# Fitting an antibody Fv to PERMA_0362

The binder covers a surface of strands, adjoining helices and loops, and an acidic C-terminal tail on PERMA_0362, a UPF0102 protein from Persephonella marina. All structures and binding changes here are computed, not measured.

Target: MFSWIKGKEGEDKAVEYLRNSGYRILERNFRSRFGEIDIIAEDNGTIVIVEVRSKGSTGYGYPEESIDHKKVRKIIKTAQFYLLKRDIKGKQVRFDIISIVNNNIFHIKNAFDLDY

Starting design: VH: EVQLVESGAEVKKPGSSVKVSCKASGDTSGISILSWVRQAPGQGLEWMGGIFLSFGFTNYAQKFQGRVTITADESTSTAYMELSSLRSEDTAVYYCARLVWYVSYDDGPLTVKDVWGQGTTVTVSS VL: QSALTQPASVSGSLGQSVTISCTGSSSEVGRLNGVSWYQQHPGKAPNLMIYDSTRASGVSNRFSGSKSGNTASLTISGLQAEDEADYYCSSKNKNNRRVFGGGTKLTVL

The predicted pose of the binder on its target:
């Protein structure tokens, strides 16, 4: 049984990874009545909504695992609220997953396309 | 704007192989995730498989396991689908496809659209 | 046999509503997961109408999706001539692979 990095420690590692990869961090732990988003970043003008997989998550890091569509819906609604609140327009949006397994980082770009 | 452009039509003999390319532009994420779907004349859509580069893994439909190979060249933002041991039943239009999310200029909500290649017609005839 | 069963055809009159069903086999699909709907006009690539619970860009609010039990439904209200097309549902199967339904031809009378 793997011991997962707890939420804040995992999120901090994901932020560090993203910064080292040239992303600009816009917001962390953005909450709304619809749900929450772990990290919101920018990659060359694209808004990147990042889910960090932590304790209790299924499907982390493995290709045959699926995305929980209930969580997808919550993330989409929360992202819509964030974009409206910050008056962000005319940009592409990307939904990524960062999985952390034994200090190894797996960055899954366009994660909502995984089962498309 | 994201675009997917596929290679041109092909005519093949039974028993041969075909390799269809799909080049992406307009997206910094490149060819990290892409699906392949085919449609035989007068028939429905059939998911063949997808590429998932972050894990060094492709996911294939059971029907095509052993005959299909999906690869990508990140330096050229191009994915490839190769189907071997062709039969007449493999005559179809082959599409690559993916999703694009964006926030519109017109105060619309966060939206999504799919992007499809134009389709590559592969005809298998003796 | 398709793992997702759709009626082969449905019809409706201009201005009316139609519903297209999509039922997953318990043996191959199990619980419907990540249901999407596509429209395809003759000679064209498919076009996403609904991705799970999100209506795709440019799609009229006349199109709506729902799910109850192991059946998903696409409802098209206020039928217009351009709605005449083939419609496909898709879902993940038990092996987390995407499958499409056999398609439904919608005729607008």
């Amino acid at each position: 049984m793997f011991s997962w990095i707890k939420g804040k420690e995992g999120e901090d590692k994901a932020v560090e990874y993203l910064r080292n990869s040239g992303y600009r961090i816009l917001e962390r732990n953005f909450r709304s009545r619809f749900g929450e988003i772990d990290i919101i970043a920018e990659d060359n003008g694209t808004i990147v909504i990042v889910e960090v997989r932590s304790k209790g998550s299924t499907g982390y890091g493995y290709p045959e695992e699926s995305i929980d569509h209930k969580k997808v819906r919550k993330i989409i609604k929360t992202a819509q609220f964030y974009l409206l609140k910050r008056d962000i327009k005319g940009k592409q949006v990307r939904f990524d997953i960062i999985s952390i397994v034994n200090n190894n980082i797996f960055h899954i770009k366009n994660a909502f396309d995984l089962d498309y | 704007e994201v675009q997917l452009v596929e290679s041109g039509a092909e005519v093949k003999k039974p028993g041969s192989s075909v390799k269809v390319s799909c080049k992406a532009s307009g997206d910094t994420s490149g060819i990290s995730i892409l699906s392949w779907v085919r449609q035989a004349p007068g028939q429905g859509l059939e998911w063949m498989g997808g590429i998932f580069l972050s894990f060094g893994f492709t996911n294939y439909a059971q029907k095509f396991q052993g005959r299909v190979t999906i690869t990508a060249d990140e330096s050229t933002s191009t994915a490839y689908m190769e189907l071997s041991s062709l039969r007449s039943e493999d005559t179809a239009v082959y599409y690559c496809a993916r999703l694009v999310w964006y926030v519109s200029y017109d105060d619309g909500p966060l939206t999504v659209k799919d992007v499809w290649g134009q389709g590559t017609t592969v005809t298998v005839s003796s | 046999q398709s793992a997702l069963t759709q009626p082969a055809s449905v019809s409706g009159s201009l201005g009316q509503s139609v519903t297209i069903s999509c039922t997953g086999s318990s043996s191959e699909v199990g619980r419907l997961n990540g249901v999407s709907w596509y429209q395809q006009h003759p000679g064209k690539a498919p076009n996403l109408m609904i991705y799970d619970s999100t209506r795709a860009s440019g799609v009229s609010n006349r199109f709506s999706g729902s799910k109850s039990g192991n059946t998903a439904s696409l409802t098209i209200s206020g039928l217009q001539a351009e709605d005449e097309a083939d419609y496909y549902c898709s879902s993940k199967n038990k092996n987390n692979r995407r499958v499409f339904g056999g398609g439904t031809k919608l005729t607008v009378l």

Numbering is sequential along each chain. Binder residues are marked VH or VL, and unmarked residues belong to the target. Each round modifies the working design, the best so far.

## Round 1

What happens with VH F55→L, VH L99→G and VH V103→E?

Prediction: A far poorer predicted binder, so the starting design stays. The old side chains meet I108, Y116 and L83, respectively, among others. Losing hydrophobic bulk may hurt, but the variant cannot be placed reliably, leaving its contacts unknown.

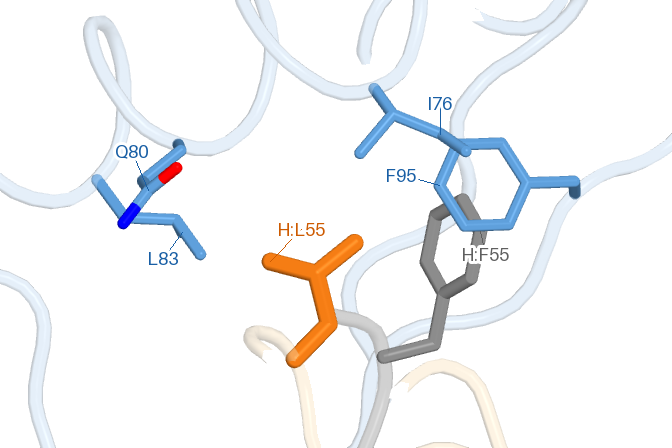
VH F55→L, old binder overlaid on the new pose, shows the old side chain gray, the new orange, and target I76, Q80, L83 and F95 blue. Only one of the repeated predictions is pictured each time, with dashes for its possible hydrogen bonds; the description keeps to bonds found in a majority of the models.

## Round 2

How do VH F55→Y, VH W101→D and VH V103→T fare?

Prediction: Little predicted change, and none is kept. VH D101 gives up tryptophan's contacts with I76, V93 and F95 and lies near like-charged D113. VH T103 only grazes K91 and Q92, while VH Y55 reaches E64 and A111. The binder adopts a different pose, which may offset the losses.

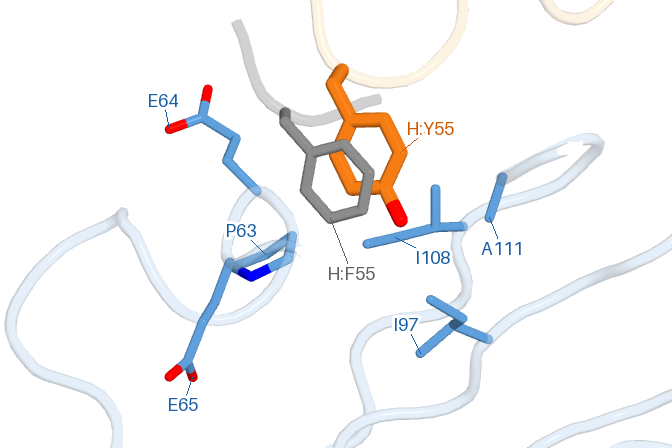
VH F55→Y is overlaid on the new pose with P63, E64, I108 and A111.

## Round 3

What does VH D114→I do alone?

Prediction: A large predicted gain, making this the working design. The aspartate hydrogen-bonds to Y116, whereas isoleucine rests against target L114. A nonpolar partner probably suits that leucine, and removing negative charge near the tail's D113 and D115 may also help.

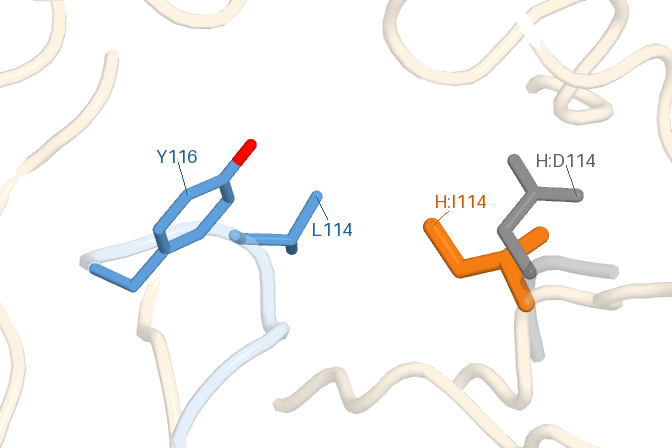
VH D114→I appears with target L114 and Y116.

## Round 4

What follows from VH S54→E, VH P109→S and VL N96→R?

Prediction: Expected binding stays level, and the working design stands. VL R96 gains a salt bridge to E64, but VH E54 touches H107 without serine's hydrogen bond. These effects may cancel.

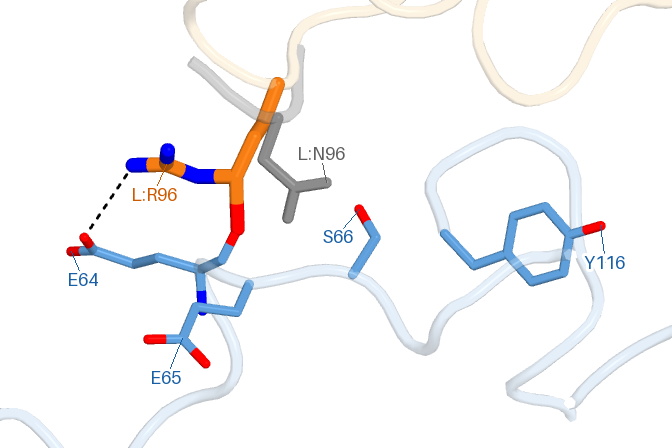
VL N96→R appears with E64, E65 and S66.

## Round 5

How do VH L34→Y, VH S35→N and VH F55→R compare?

Prediction: A slightly better predicted binder, and all three carry forward. VH R55 keeps F106 and exchanges I108 for Y62; arginine can lie favorably against aromatic rings. VH N35 loses serine's bond to D115, and VH Y34 has no consistent partner. No single replacement can be credited.

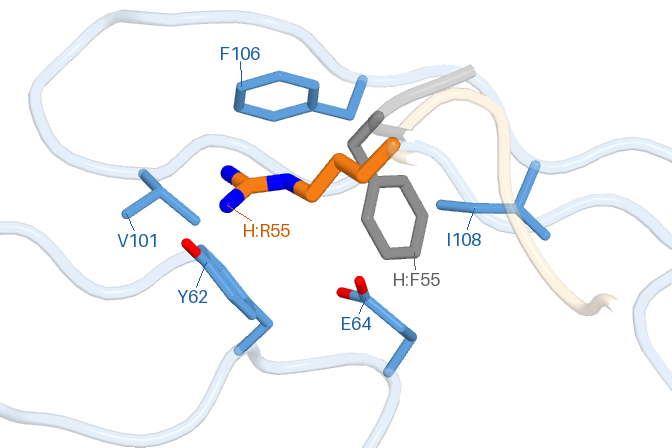
VH F55→R appears with Y62, F106 and I108.

## Round 6

What is the effect of VH F57→R?

Prediction: No clear predicted change, so it is dropped. Phenylalanine only brushes E65, while arginine forms a salt bridge with it. The cost of stripping water from both charges may offset their attraction.

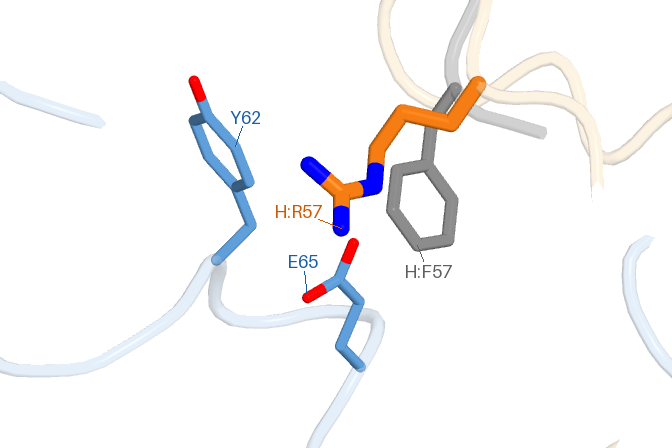
VH F57→R appears with Y62 and E65.

## Round 7

What about VH S32→H, VH L99→T and VH V103→Q?

Prediction: The variant is expected to be a weaker binder and is set aside. VH Q103 retains the backbone bonds to G90 and K91 but trades packing against I88, K89 and K91 for L83. VH T99 loses contact with D113. Polar side chains may fit these sites less well.

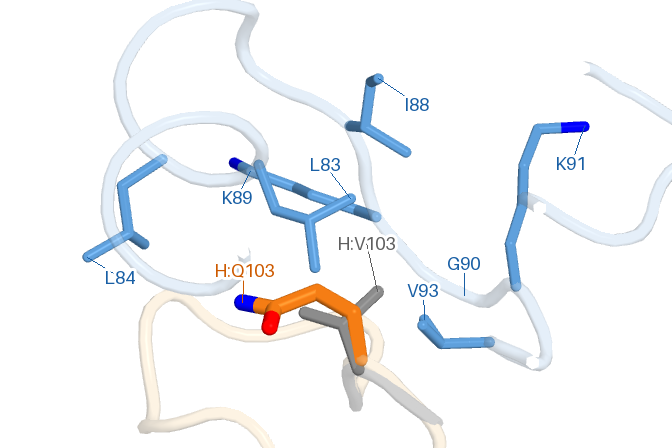
VH V103→Q appears with L83, I88, G90 and K91.

## Round 8

How do VH I33→R, VH D106→V and VH P109→E fare?

Prediction: A slight predicted gain, and all join the working design. VH R33 hydrogen-bonds to the backbone of A111, a residue isoleucine simply touches. The other two hardly reach the target, although the nearby VH G108 and VH L110 backbones gain bonds to Q80. Either region could contribute.

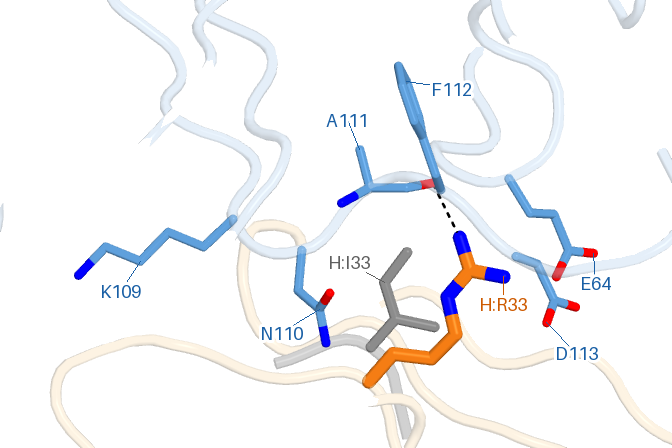
VH I33→R appears with N110, A111 and D113.

## Round 9

What happens with VH Y105→E, VL N33→S and VL V35→F?

Prediction: A slight predicted loss, so none is retained. VH E105 adds a hydrogen bond to G90, but VL S33 loosens contact with H69 and VL F35 loses a backbone bond to D115. The VL losses may outweigh the addition.

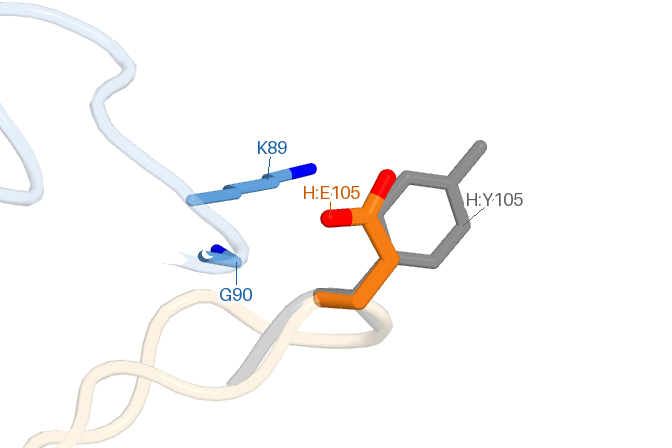
VH Y105→E appears with K89 and G90.

## Round 10

What do the reversions VH R33→I, VH N35→S and VH R55→F do?

Prediction: A comparable predicted binder, leaving the working design in place. The A111 hydrogen bond disappears, while VH F55 covers F106 and I108 as arginine does in the working design. These three earlier replacements therefore seem dispensable as a group.

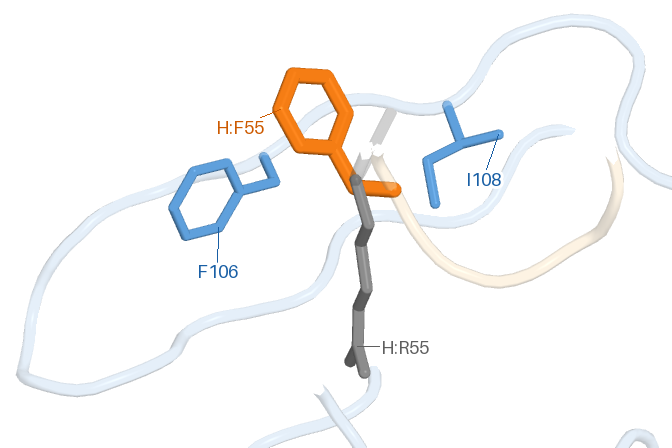
VH R55→F is overlaid on the new pose with F106 and I108.

## Round 11

How do VH T58→F, VL N33→T and VL N96→S compare?

Prediction: Expected binding is similar, and none is adopted. The VL replacements lose contact with H69 and E65, respectively, and VH F58 finds no lasting partner. Those lost contacts may matter little.

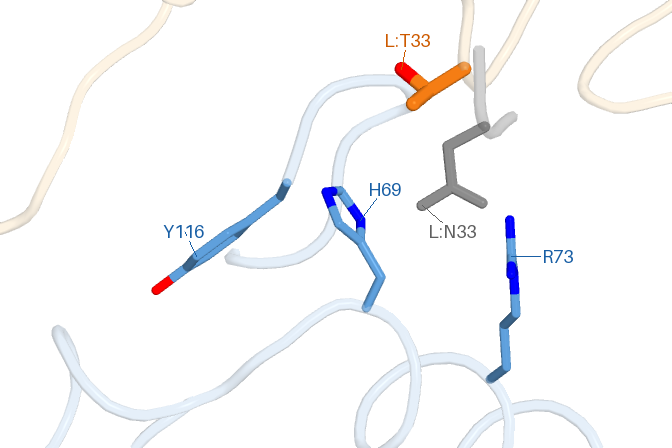
VL N33→T appears with H69, R73 and Y116.

## Round 12

What does VH F57→R do in the present working design?

Prediction: Again neither a predicted gain nor a loss, and phenylalanine stays. Arginine keeps Y62 but swaps P63 packing for an E65 salt bridge, apparently an even trade.

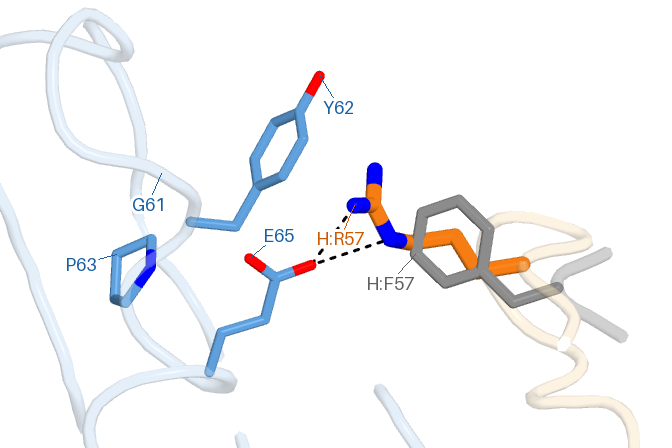
VH F57→R appears with Y62, P63 and E65.

## Round 13

What is the effect of VH R33→V?

Prediction: Predicted binding holds steady, and arginine remains. Valine sits against A111 without the hydrogen bond, suggesting that neither this bond nor the positive charge is essential.

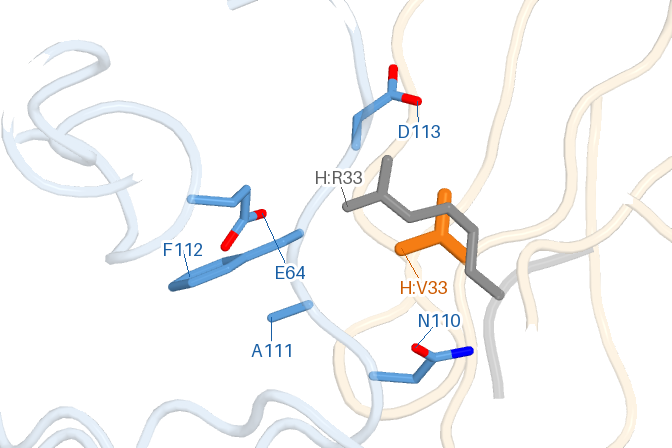
VH R33→V appears with N110, A111 and D113.

## Round 14

What follows from VH R33→F, VH W101→Y and VL S36→Y?

Prediction: A large predicted loss, and the variant is discarded. VH Y101 still reaches I76, V93 and F95, but the pose shifts. VH F33 loses the A111 bond, and VL Y36 loses serine's bonds to D115. Bulk near the tail may be disruptive, though no replacement is isolated.

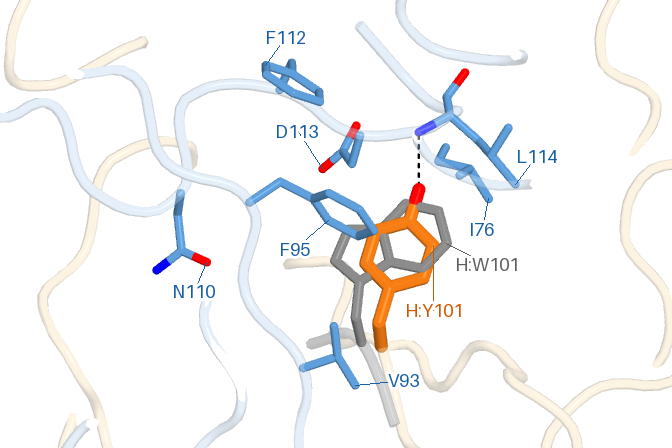
VH W101→Y appears with I76, V93, F95 and L114.

## Round 15

What about VH D27→Q, VH Y102→S and VL Y51→L?

Prediction: A poorer predicted binder, also left behind. VH Q27 adds a hydrogen bond to T46 and VL L51 still meets L114, but VH S102 loses the ring's packing against Q92. Shrinking the tyrosines may leave a looser fit.

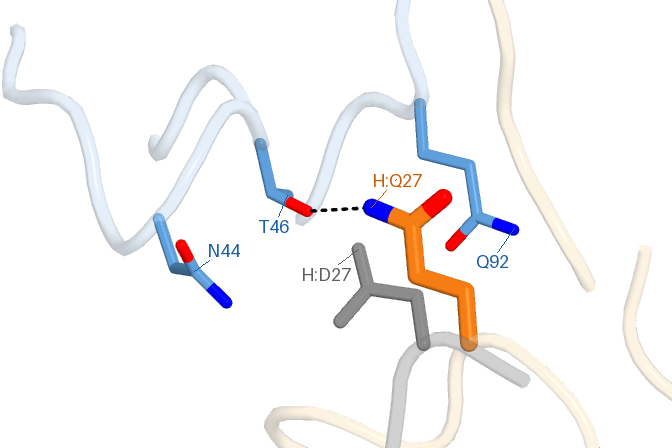
VH D27→Q appears with N44, T46 and Q92.

## Round 16

How do VH R33→Y, VH W101→L and VL S91→N fare?

Prediction: This is expected to be a far weaker binder and is not kept. VH L101 holds V93 and F95 but loses I76, VH Y33 loses the A111 bond, and the pose shifts. Leucine may underfill the patch, but this round shares with round 14 an aromatic at VH 33, another possible cause.

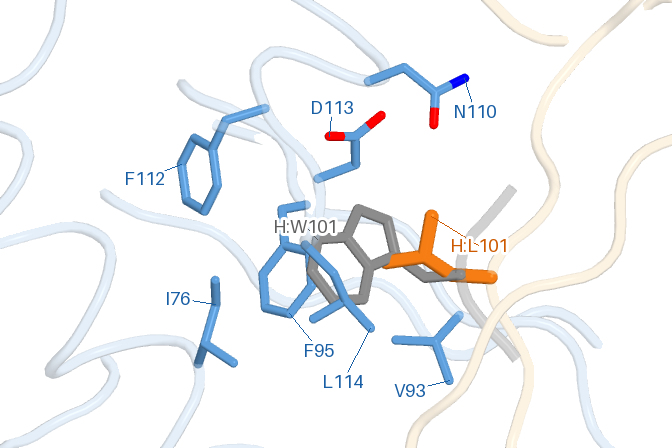
VH W101→L appears with I76, V93 and F95.

## What the target wants

The best design comes from round 8 and is a far better predicted binder than the start, with a confidently modelled interface. Its replacements, all in VH, are I33→R, L34→Y, S35→N, F55→R, D106→V, P109→E and D114→I.

Final design: VH: EVQLVESGAEVKKPGSSVKVSCKASGDTSGISRYNWVRQAPGQGLEWMGGIFLSRGFTNYAQKFQGRVTITADESTSTAYMELSSLRSEDTAVYYCARLVWYVSYVDGELTVKIVWGQGTTVTVSS VL: QSALTQPASVSGSLGQSVTISCTGSSSEVGRLNGVSWYQQHPGKAPNLMIYDSTRASGVSNRFSGSKSGNTASLTISGLQAEDEADYYCSSKNKNNRRVFGGGTKLTVL

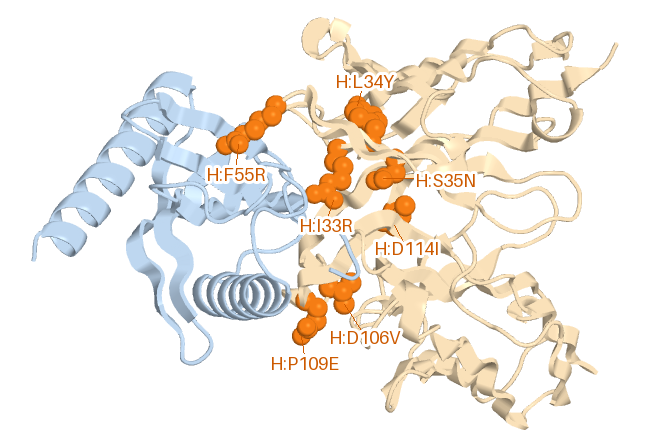
The final complex shows the target pale blue, the binder pale orange, and side chains differing from the start as orange spheres.

The predictions most clearly favor nonpolar isoleucine over aspartate at VH 114, although its direct contact with target L114 does not persist in the final model.

The third VH binding loop carries much of the interface. VH W101 covers I76, V93 and F95, VH V103 and VH L110 meet L83 and V93, and the loop's backbone pairs with G90, K91 and V93. In this pose, the predictions favor keeping these hydrophobic side chains, along with VH L99 and aromatic VH Y102. At the tail, small polar VL S36 bonds to D115, VL Y51 meets L114, and positive VL K92 and VL R98 complement the aspartates, though those last two are never varied.

VH 33, 55 and 57 accept either arginine or certain nonpolar residues, and added salt bridges to E64 or E65 bring no clear predicted gain. The predictions disfavor combinations that put an aromatic at VH 33 while replacing VH W101, or that disturb VL bonds to D115. Making the third VH loop's hydrophobic contacts smaller or more polar also tends to accompany predicted losses, except where the binder finds a different pose.